Q: The target is a bacterial DUF1330 domain-containing protein: MLTKRLTLIAALYLHAGREAEFAKFETAAAEIMGRYGGTIERRIGVAPGSGENLPYEVHILSFPDERSFQGYRTDPDLEALGDLRALAIRETVLWLGTELPAYGS

The starting antibody Fv, numbered sequentially along each chain, is: VH: EVQLVESGGGLVQPDGSLRLSCAVSGYSKKDLSEWNWIRQAPGKGLEWVASVIGPKVKFYNPSVKGRITISRDDSKNTFYLQMNSLRAEDTAVYYCARKDLDSDINAIDVWGQGTLVTVSS VL: DIQLTQSPSSLSASVGDRVTITCRASQSTYVLYELSVNWYQQKPGKAPKLLIYAADNLQSGVPSRFSGSGSGTDFTLTISSLQPEDFATYYCQQEDGILLTFGQGTKVEIK

Backbone model:
Amino acid sequence: MLTKRLTLIAALYLHAGREAEFAKFETAAAEIMGRYGGTIERRIGVAPGSGENLPYEVHILSFPDERSFQGYRTDPDLEALGDLRALAIRETVLWLGTELPAYGS
Amino acid sequence: EVQLVESGGGLVQPDGSLRLSCAVSGYSKKDLSEWNWIRQAPGKGLEWVASVIGPKVKFYNPSVKGRITISRDDSKNTFYLQMNSLRAEDTAVYYCARKDLDSDINAIDVWGQGTLVTVSS
Amino acid sequence: DIQLTQSPSSLSASVGDRVTITCRASQSTYVLYELSVNWYQQKPGKAPKLLIYAADNLQSGVPSRFSGSGSGTDFTLTISSLQPEDFATYYCQQEDGILLTFGQGTKVEIK
């Protein structure tokens, strides 16, 4: 049967005023992610005022497997983005998960 | 104090190539900066061309992608704009410009004096 | 893509006049965040110079007669009392994602 992809949920909290630098980091990182079969399946902007201590964006990501994700995490080009990432992103909270069928299926 | 000086402009034939240089002085490696090329056609407004952050993070205006390449040489405190397949609409004054990413200003705060590129028709 | 439209495209004014230039951004796409603008002054034959950053912050060395305001999609640069050295073209600028976008410019001429 088909191998189930690894699913990740990332909550991304930015430093104030760094939305452009975040977009630049994410654009470069998404290209690198693609080398490992990774993709951002859903990119959710979080509405200001919908709660307390809100992330700027929530991403639902997938990779073929954990080995692919670890390859991405340690890619030298991704590591070279570290200063830009740190400038833009204050905190990342990351969860591993599995996509489930819709209710009523 | 950061200062930027452009060079390499001049007259070029259509479909020709030209490489612009931006010499940077007063720059500290501690400071994270975005290095930009911005152009202005005669009598027209400002148009962003390309940016580089660090050695490999590069972005381009879609209007020039595929013909123009930005690069940076840390050993010479210089960044470049390689322009190929030049057309009349590329005639402009080309400015190099710095955005200090470590600053609360977070805007383009230093500009070079510009170098004129003329593509003869 | 964000488009920035300045109004007016040009104006003539006398020394001492109050001058107002507007910048309107096209609507952003997913989240209602305030995108900010920067304002630049460019005199003929010279490079642009930063006047206002983050909508309303005056850059060091810029005279206090300049001010910026606005939020959302509508931004304003005001010169409270026009001086002879203020004849220039003014540009608003915004970053939307990786793209740097300038308004088309507003030329301020002496009457």

A: Every structure and binding effect here is computed, not measured.

Q: How would heavy-chain Leu32Gly + Glu34Pro change engagement with the target?

A: It is predicted to weaken sharply, leaving no reliable pose. In the parent, Leu32 rests against target Asp83 and Glu34 forms a salt bridge with target Lys24. Glycine has no side chain, and proline has no charge.

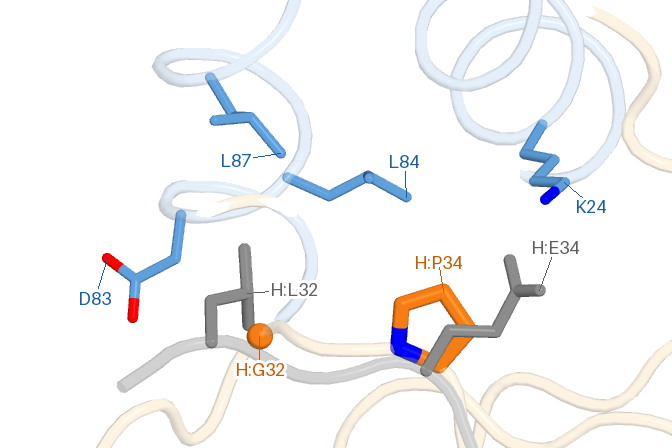
Heavy-chain Leu32Gly + Glu34Pro overlaid on the parent's pose near target Lys24 and Asp83, with old side chains gray, new ones orange and target residues blue. In every panel, a dashed line is a polar contact in that particular model; a bond that most other predictions lack is treated as absent in the text.

Q: Does heavy-chain Leu101Asn + Ser103Glu + Asn106Asp weaken or strengthen binding?

A: It greatly weakens predicted binding, and the pose becomes uncertain. In CDR-H3, Leu101 touches target Glu21 and Leu87, Ser103 grazes target Arg18, and Asn106 hydrogen-bonds to Arg18 and the Gly17 backbone. Added acids apparently cannot offset what is lost.

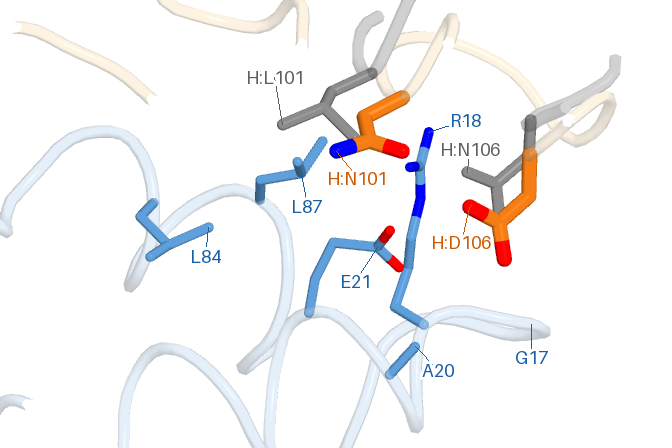
Heavy-chain Leu101Asn + Asn106Asp overlaid on the parent's pose near target Arg18 and Leu87.

Q: Should I expect heavy-chain Leu32Trp + Lys56Met with light-chain Ile98Ser to boost binding?

A: No, expect a steep decline and no dependable pose. Lys56 gives up its salt bridge to target Asp77, serine offers less surface than Ile98 against target Lys24 and Thr27, and tryptophan may crowd target Asp83.

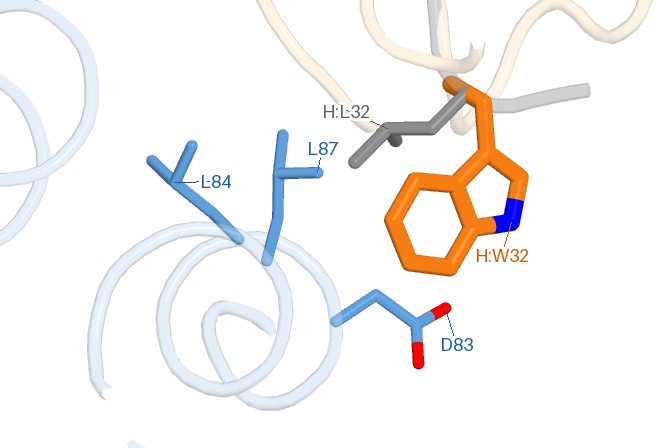
Heavy-chain Leu32Trp near target Asp83, Leu84 and Leu87.

Q: How does heavy-chain Ile53Glu with light-chain Tyr33Ser stack up against the parent?

A: Far behind in the prediction, with its placement unresolved. Ile53 lies against target Leu84, a poor partner for a charge, and serine removes the ring that meets target Tyr56.

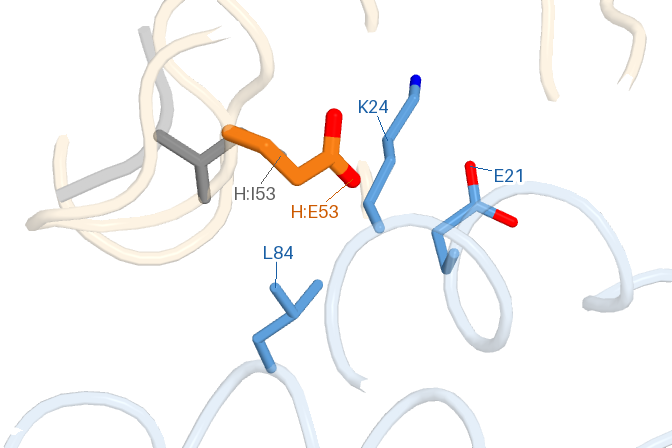
Heavy-chain Ile53Glu overlaid on the parent's pose near target Lys24 and Leu84.

Q: Weaker or stronger: heavy-chain Val57Ile + Phe59Val + Lys99Phe?

A: Much weaker as modelled, with no settled pose. Val57 touches target Leu81, Phe59 covers target Lys24 and Thr27, and Lys99 pairs with target Glu21. Losing the ring or the salt bridge could each be costly.

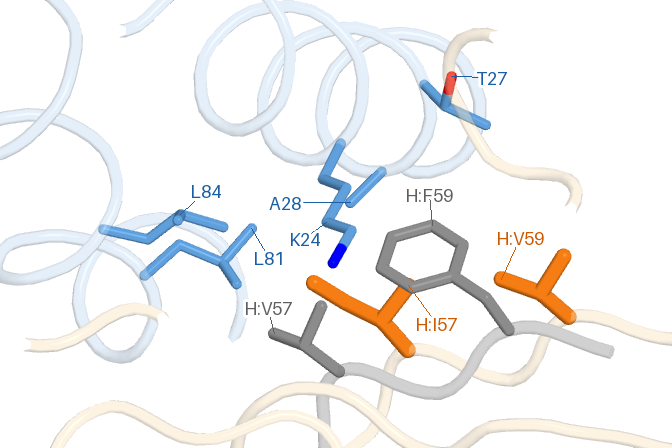
Heavy-chain Val57Ile + Phe59Val near target Lys24, Thr27 and Leu81.

Q: Does heavy-chain Ile53Gln + Leu101Glu + Asn106Glu lose affinity?

A: Yes, much of its predicted affinity, along with a trustworthy pose. The hydrophobic partners of target Leu84 and Leu87 turn polar, and Glu101 may repel target Glu21.

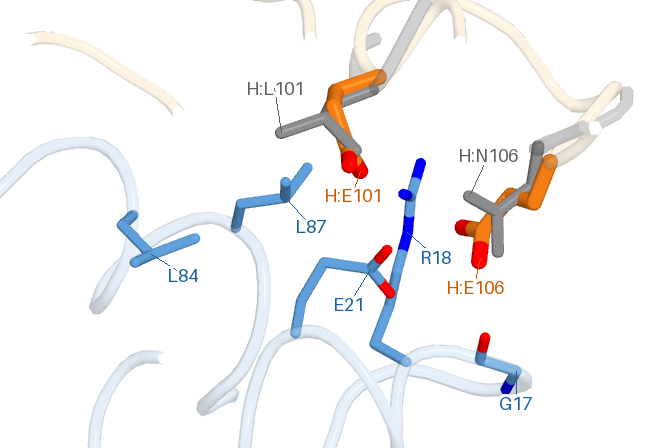
Heavy-chain Leu101Glu + Asn106Glu overlaid on the parent's pose near target Arg18, Glu21 and Leu87.

Q: What would heavy-chain Phe59Tyr + Asn106Arg with light-chain Leu100Gly do to engagement?

A: Predicted engagement falls steeply, and the pose is unclear. The changes add a hydroxyl to the ring at target Lys24 and Thr27 and a positive charge beside target Arg18. Leu100 has no lasting target contact but might support its loop. None can be blamed alone.

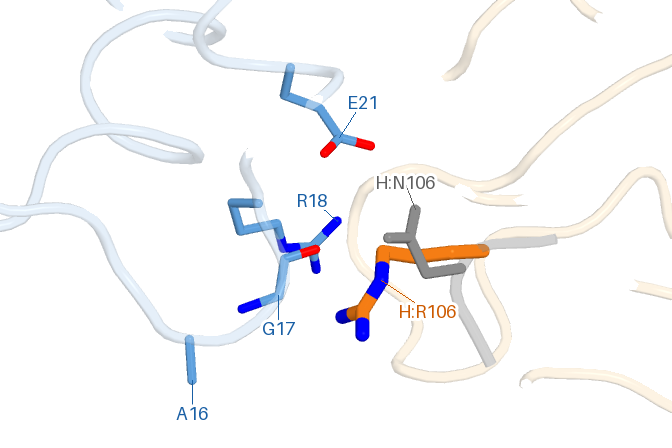
Heavy-chain Asn106Arg near target Gly17, Arg18 and Glu21.

Q: Does heavy-chain Leu32Gly + Phe59Pro with light-chain Val31Ile weaken or strengthen binding?

A: It weakens modelled binding severely, with no credible pose. The side chains covering target Asp83, Lys24 and Thr27 are cut back, which probably matters more than changing Val31, a residue without a consistent target contact.

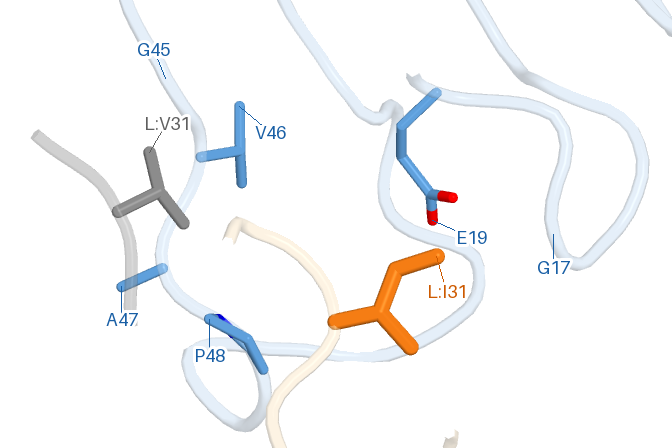
Light-chain Val31Ile overlaid on the parent's pose near target Gly45 and Val46.

Q: Should I expect a boost from heavy-chain Lys56Ile + Val57Ala?

A: Yes, a large one is predicted, and this becomes the parent. In CDR-H2, Ile56 trades the salt bridge with target Asp77 for packing against Asp77 and Leu81, while Ala57 draws back from Leu81. Hydrophobic cover may suit this helix better than an exposed charge pair, though the two changes cannot be separated. Light-chain Tyr30 also reaches target Ala23, and heavy-chain Asn106 loses its bond to target Gly17.

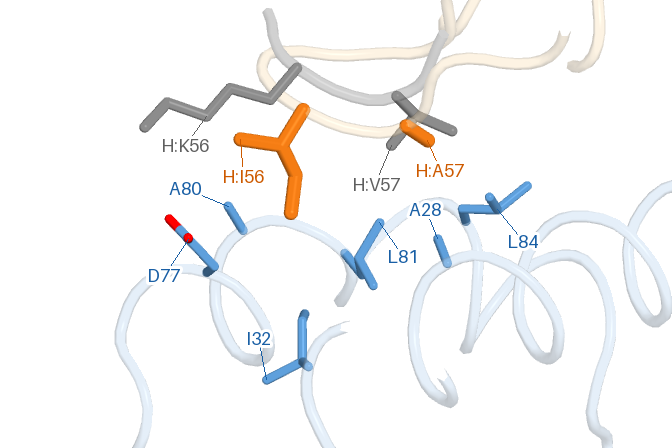
Heavy-chain Lys56Ile + Val57Ala near target Asp77, Leu81 and Leu84.

Q: How does heavy-chain Ile56Phe + Leu101Lys + Ser103Gly compare with the parent?

A: It is predicted far behind, without a definite pose. Phenylalanine may fit poorly at target Asp77 and Leu81, lysine brings charge toward target Leu87 and Arg18, and glycine may loosen CDR-H3.

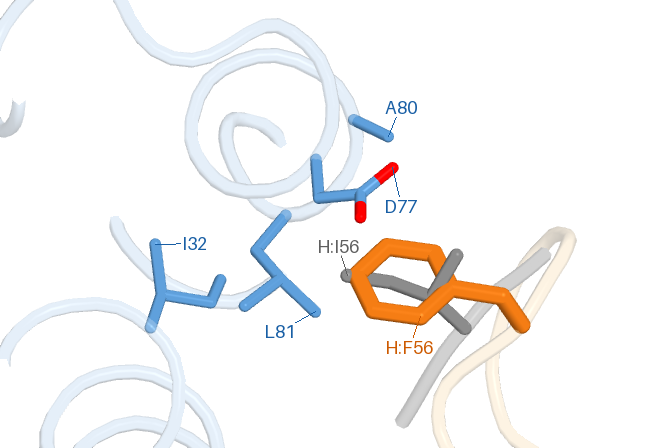
Heavy-chain Ile56Phe near target Asp77, Ala80 and Leu81.

Q: Weaker or stronger: heavy-chain Ala57Trp + Phe59Ala with light-chain Ile98Asp?

A: Weaker, by prediction. Trp57 fills space against target Lys24, Leu81 and Leu84 and hydrogen-bonds to the Lys24 backbone. But Ala59 loses the ring's contacts, and Asp98 keeps only target Thr27. Those losses seem to outweigh the gain.

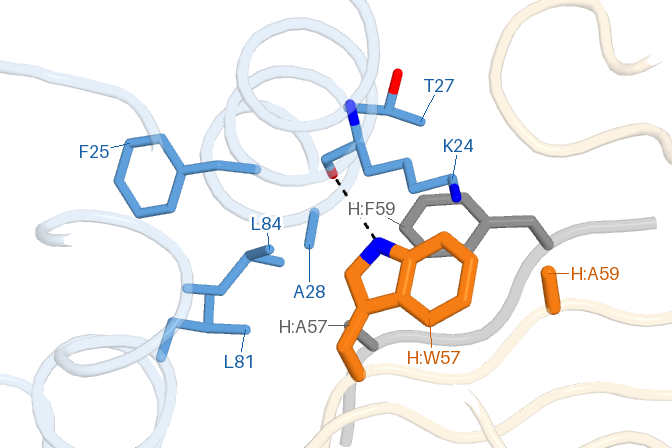
Heavy-chain Ala57Trp + Phe59Ala near target Lys24, Thr27 and Leu81.

Q: Does heavy-chain Asn106Arg with light-chain Thr29Glu + Leu32Arg lose affinity?

A: No, it gains predicted affinity, and all three changes carry forward. Leu32 touches target Gly45 and Val46, whereas Arg32 lies along Gly45 and Tyr56 and forms a salt bridge with Glu57. Arg106 restores the hydrogen bond to target Gly17 despite the like charge of Arg18, so its earlier poor showing may reflect context. Glu29 stays clear of the target. The new polar links plausibly explain the gain.

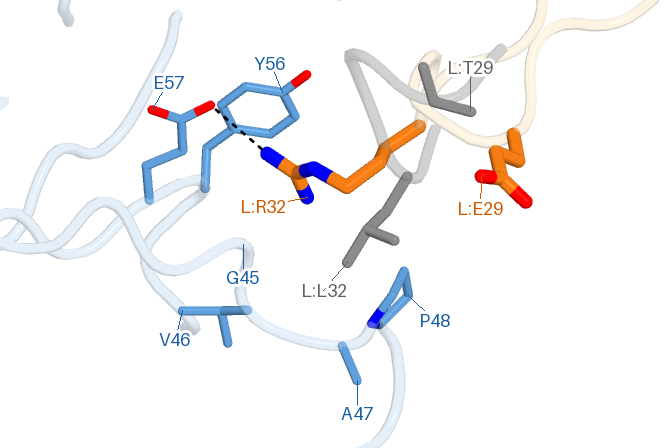
Light-chain Leu32Arg + Thr29Glu near target Gly45, Tyr56 and Glu57.

Q: How would heavy-chain Pro55Phe + Leu101Met with light-chain Arg32Tyr change engagement?

A: The model has it weakening. Met101 keeps leucine's contacts, but Phe55 loses proline's hold on target Ala80. Tyr32 shifts toward target Val46, Ala47 and Pro48, abandoning the Glu57 salt bridge, a likely cost.

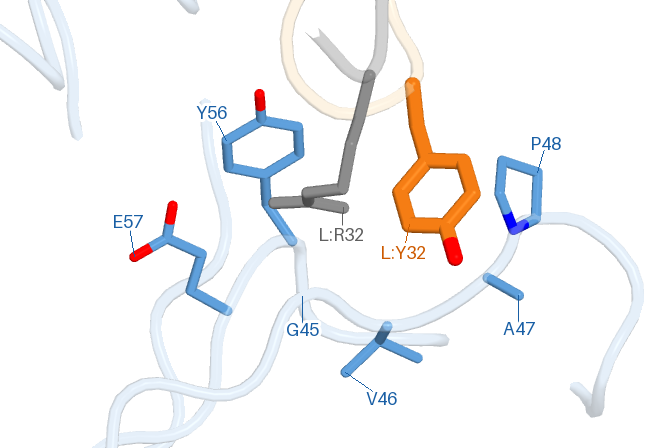
Light-chain Arg32Tyr near target Val46, Pro48 and Glu57.

Q: Does heavy-chain Pro55Thr with light-chain Glu95Gln + Asp96Tyr weaken or strengthen binding?

A: It strengthens predicted binding and becomes the parent. The contacts do not explain why. Thr55 leaves target Ala80, Gln95 gives up the salt bridge with target Lys24 and only brushes it and Ala20, and position 96 has no persistent target contact before or after.

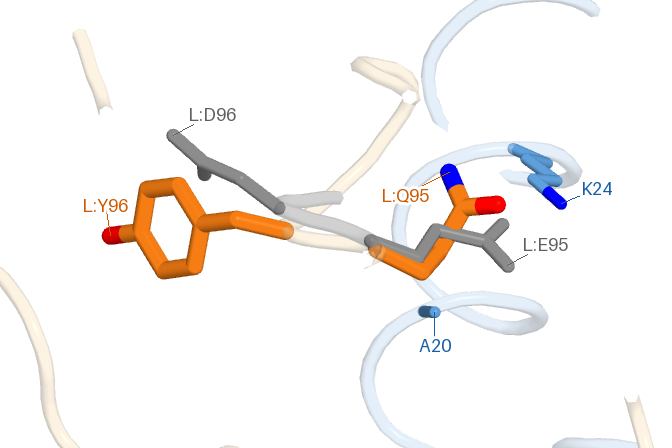
Light-chain Glu95Gln + Asp96Tyr near target Ala20 and Lys24.

Q: Should I expect heavy-chain Ala57Asn + Asp102Asn to boost binding?

A: No, expect a large decline. Asn57 presses a polar amide against target Leu81. Asn102, like the aspartate, only skims target Arg18 and Leu87, but lacks its charge. Heavy-chain Leu101 also slips off Leu87, which may contribute.

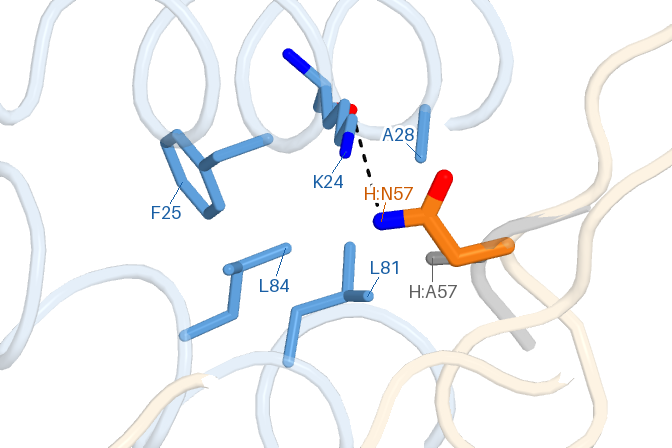
Heavy-chain Ala57Asn near target Leu81 and Leu84.

Q: Where does heavy-chain Leu32Met with light-chain Arg32Ile + Ile98Asp stand against the parent?

A: Far behind, as computed. Met32 keeps target Asp83 and Leu84 and adds Leu87. However, Ile32 retains only target Gly45, losing the parent's hydrogen bonds to Tyr56 and salt bridge to Glu57. Asp98 hardly reaches target Lys24, where isoleucine fits. The light-chain losses look the likelier cause.

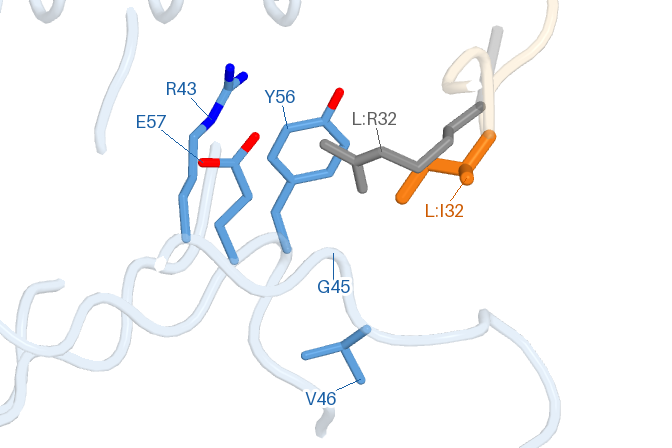
Light-chain Arg32Ile near target Gly45, Tyr56 and Glu57.

Q: Weaker or stronger: heavy-chain Leu32Ile + Ile56Gln + Phe59Ile?

A: Predicted to be much weaker. Ile32 moves from target Asp83 and Leu84 to Leu87, Gln56 leaves target Asp77 and Leu81 for Ala80, and Ile59 loses the ring's close fit on target Lys24 and Thr27. The binder appears to shift, and a new salt bridge from heavy-chain Lys65 to target Glu31 does not compensate.

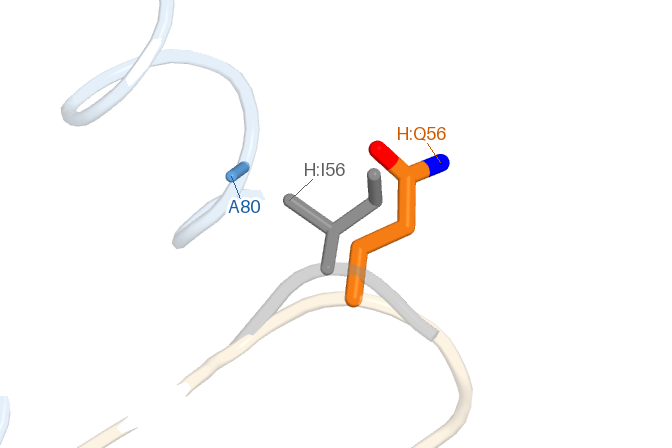
Heavy-chain Ile56Gln near target Ala80, with the parent overlaid on the variant's pose.

Q: Does heavy-chain Ile53Ser with light-chain Arg32Asp + Tyr33Lys lose affinity?

A: Yes, predicted affinity drops heavily and no convincing pose remains. Serine withdraws hydrophobic surface from target Leu84, Asp32 would repel target Glu57, and lysine removes the ring now lying against target Glu19.

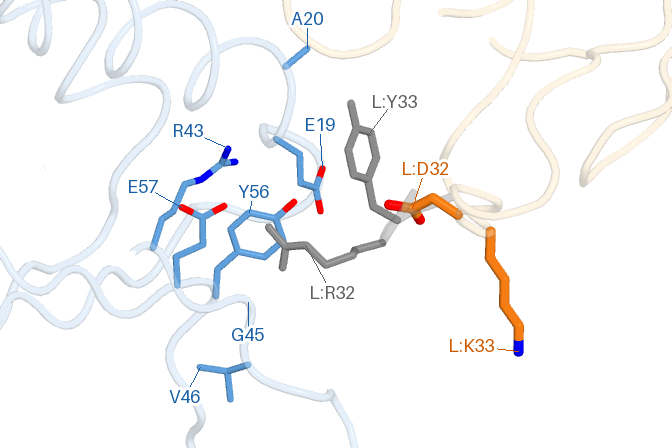
Light-chain Arg32Asp + Tyr33Lys overlaid on the parent's pose near target Glu19, Tyr56 and Glu57.

Q: Which design comes out best overall?

A: The one carrying heavy-chain Pro55Thr + Lys56Ile + Val57Ala + Asn106Arg and light-chain Thr29Glu + Leu32Arg + Glu95Gln + Asp96Tyr. It is predicted to bind far better than the start, with a confidently modelled interface: VH: EVQLVESGGGLVQPDGSLRLSCAVSGYSKKDLSEWNWIRQAPGKGLEWVASVIGTIAKFYNPSVKGRITISRDDSKNTFYLQMNSLRAEDTAVYYCARKDLDSDIRAIDVWGQGTLVTVSS VL: DIQLTQSPSSLSASVGDRVTITCRASQSEYVRYELSVNWYQQKPGKAPKLLIYAADNLQSGVPSRFSGSGSGTDFTLTISSLQPEDFATYYCQQQYGILLTFGQGTKVEIK

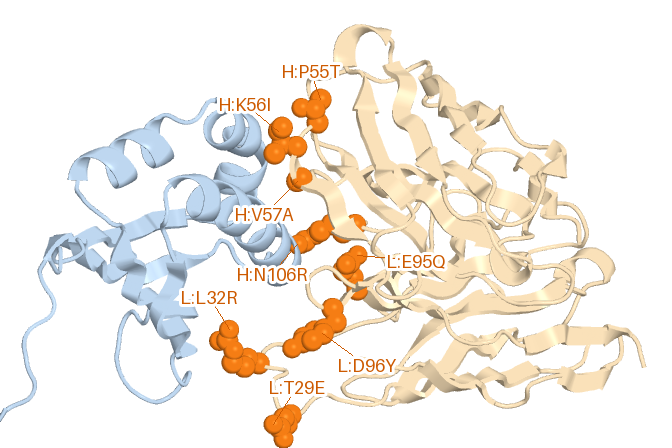
The final complex, target pale blue and binder pale orange, with side chains that differ from the start as orange spheres.

Q: What does this target want from a binder?

A: The predictions favor aliphatic cover along the target's helical stretch from Asp77 to Leu87, supplied by heavy-chain Leu32, Ile53, Ile56 and Leu101, with a small alanine at heavy-chain 57. Around target Lys24 and Thr27, they favor the ring of heavy-chain Phe59, flanked by light-chain Ile98 and a salt bridge from heavy-chain Glu34.

The favored polar anchors are light-chain Arg32, which reaches target Tyr56 and Glu57, and heavy-chain Arg106, which bonds to the target's Gly17 backbone. Light-chain Tyr33 adds a ring against target Glu19.

They disfavor polar or charged replacements at the hydrophobic positions, shrinking heavy-chain Phe59, and removing the charge of light-chain Arg32. Not every salt bridge needs keeping, since those from heavy-chain Lys56 and light-chain Glu95 disappear in variants predicted to improve. Because the changes all come in groups, each single-position preference remains an inference.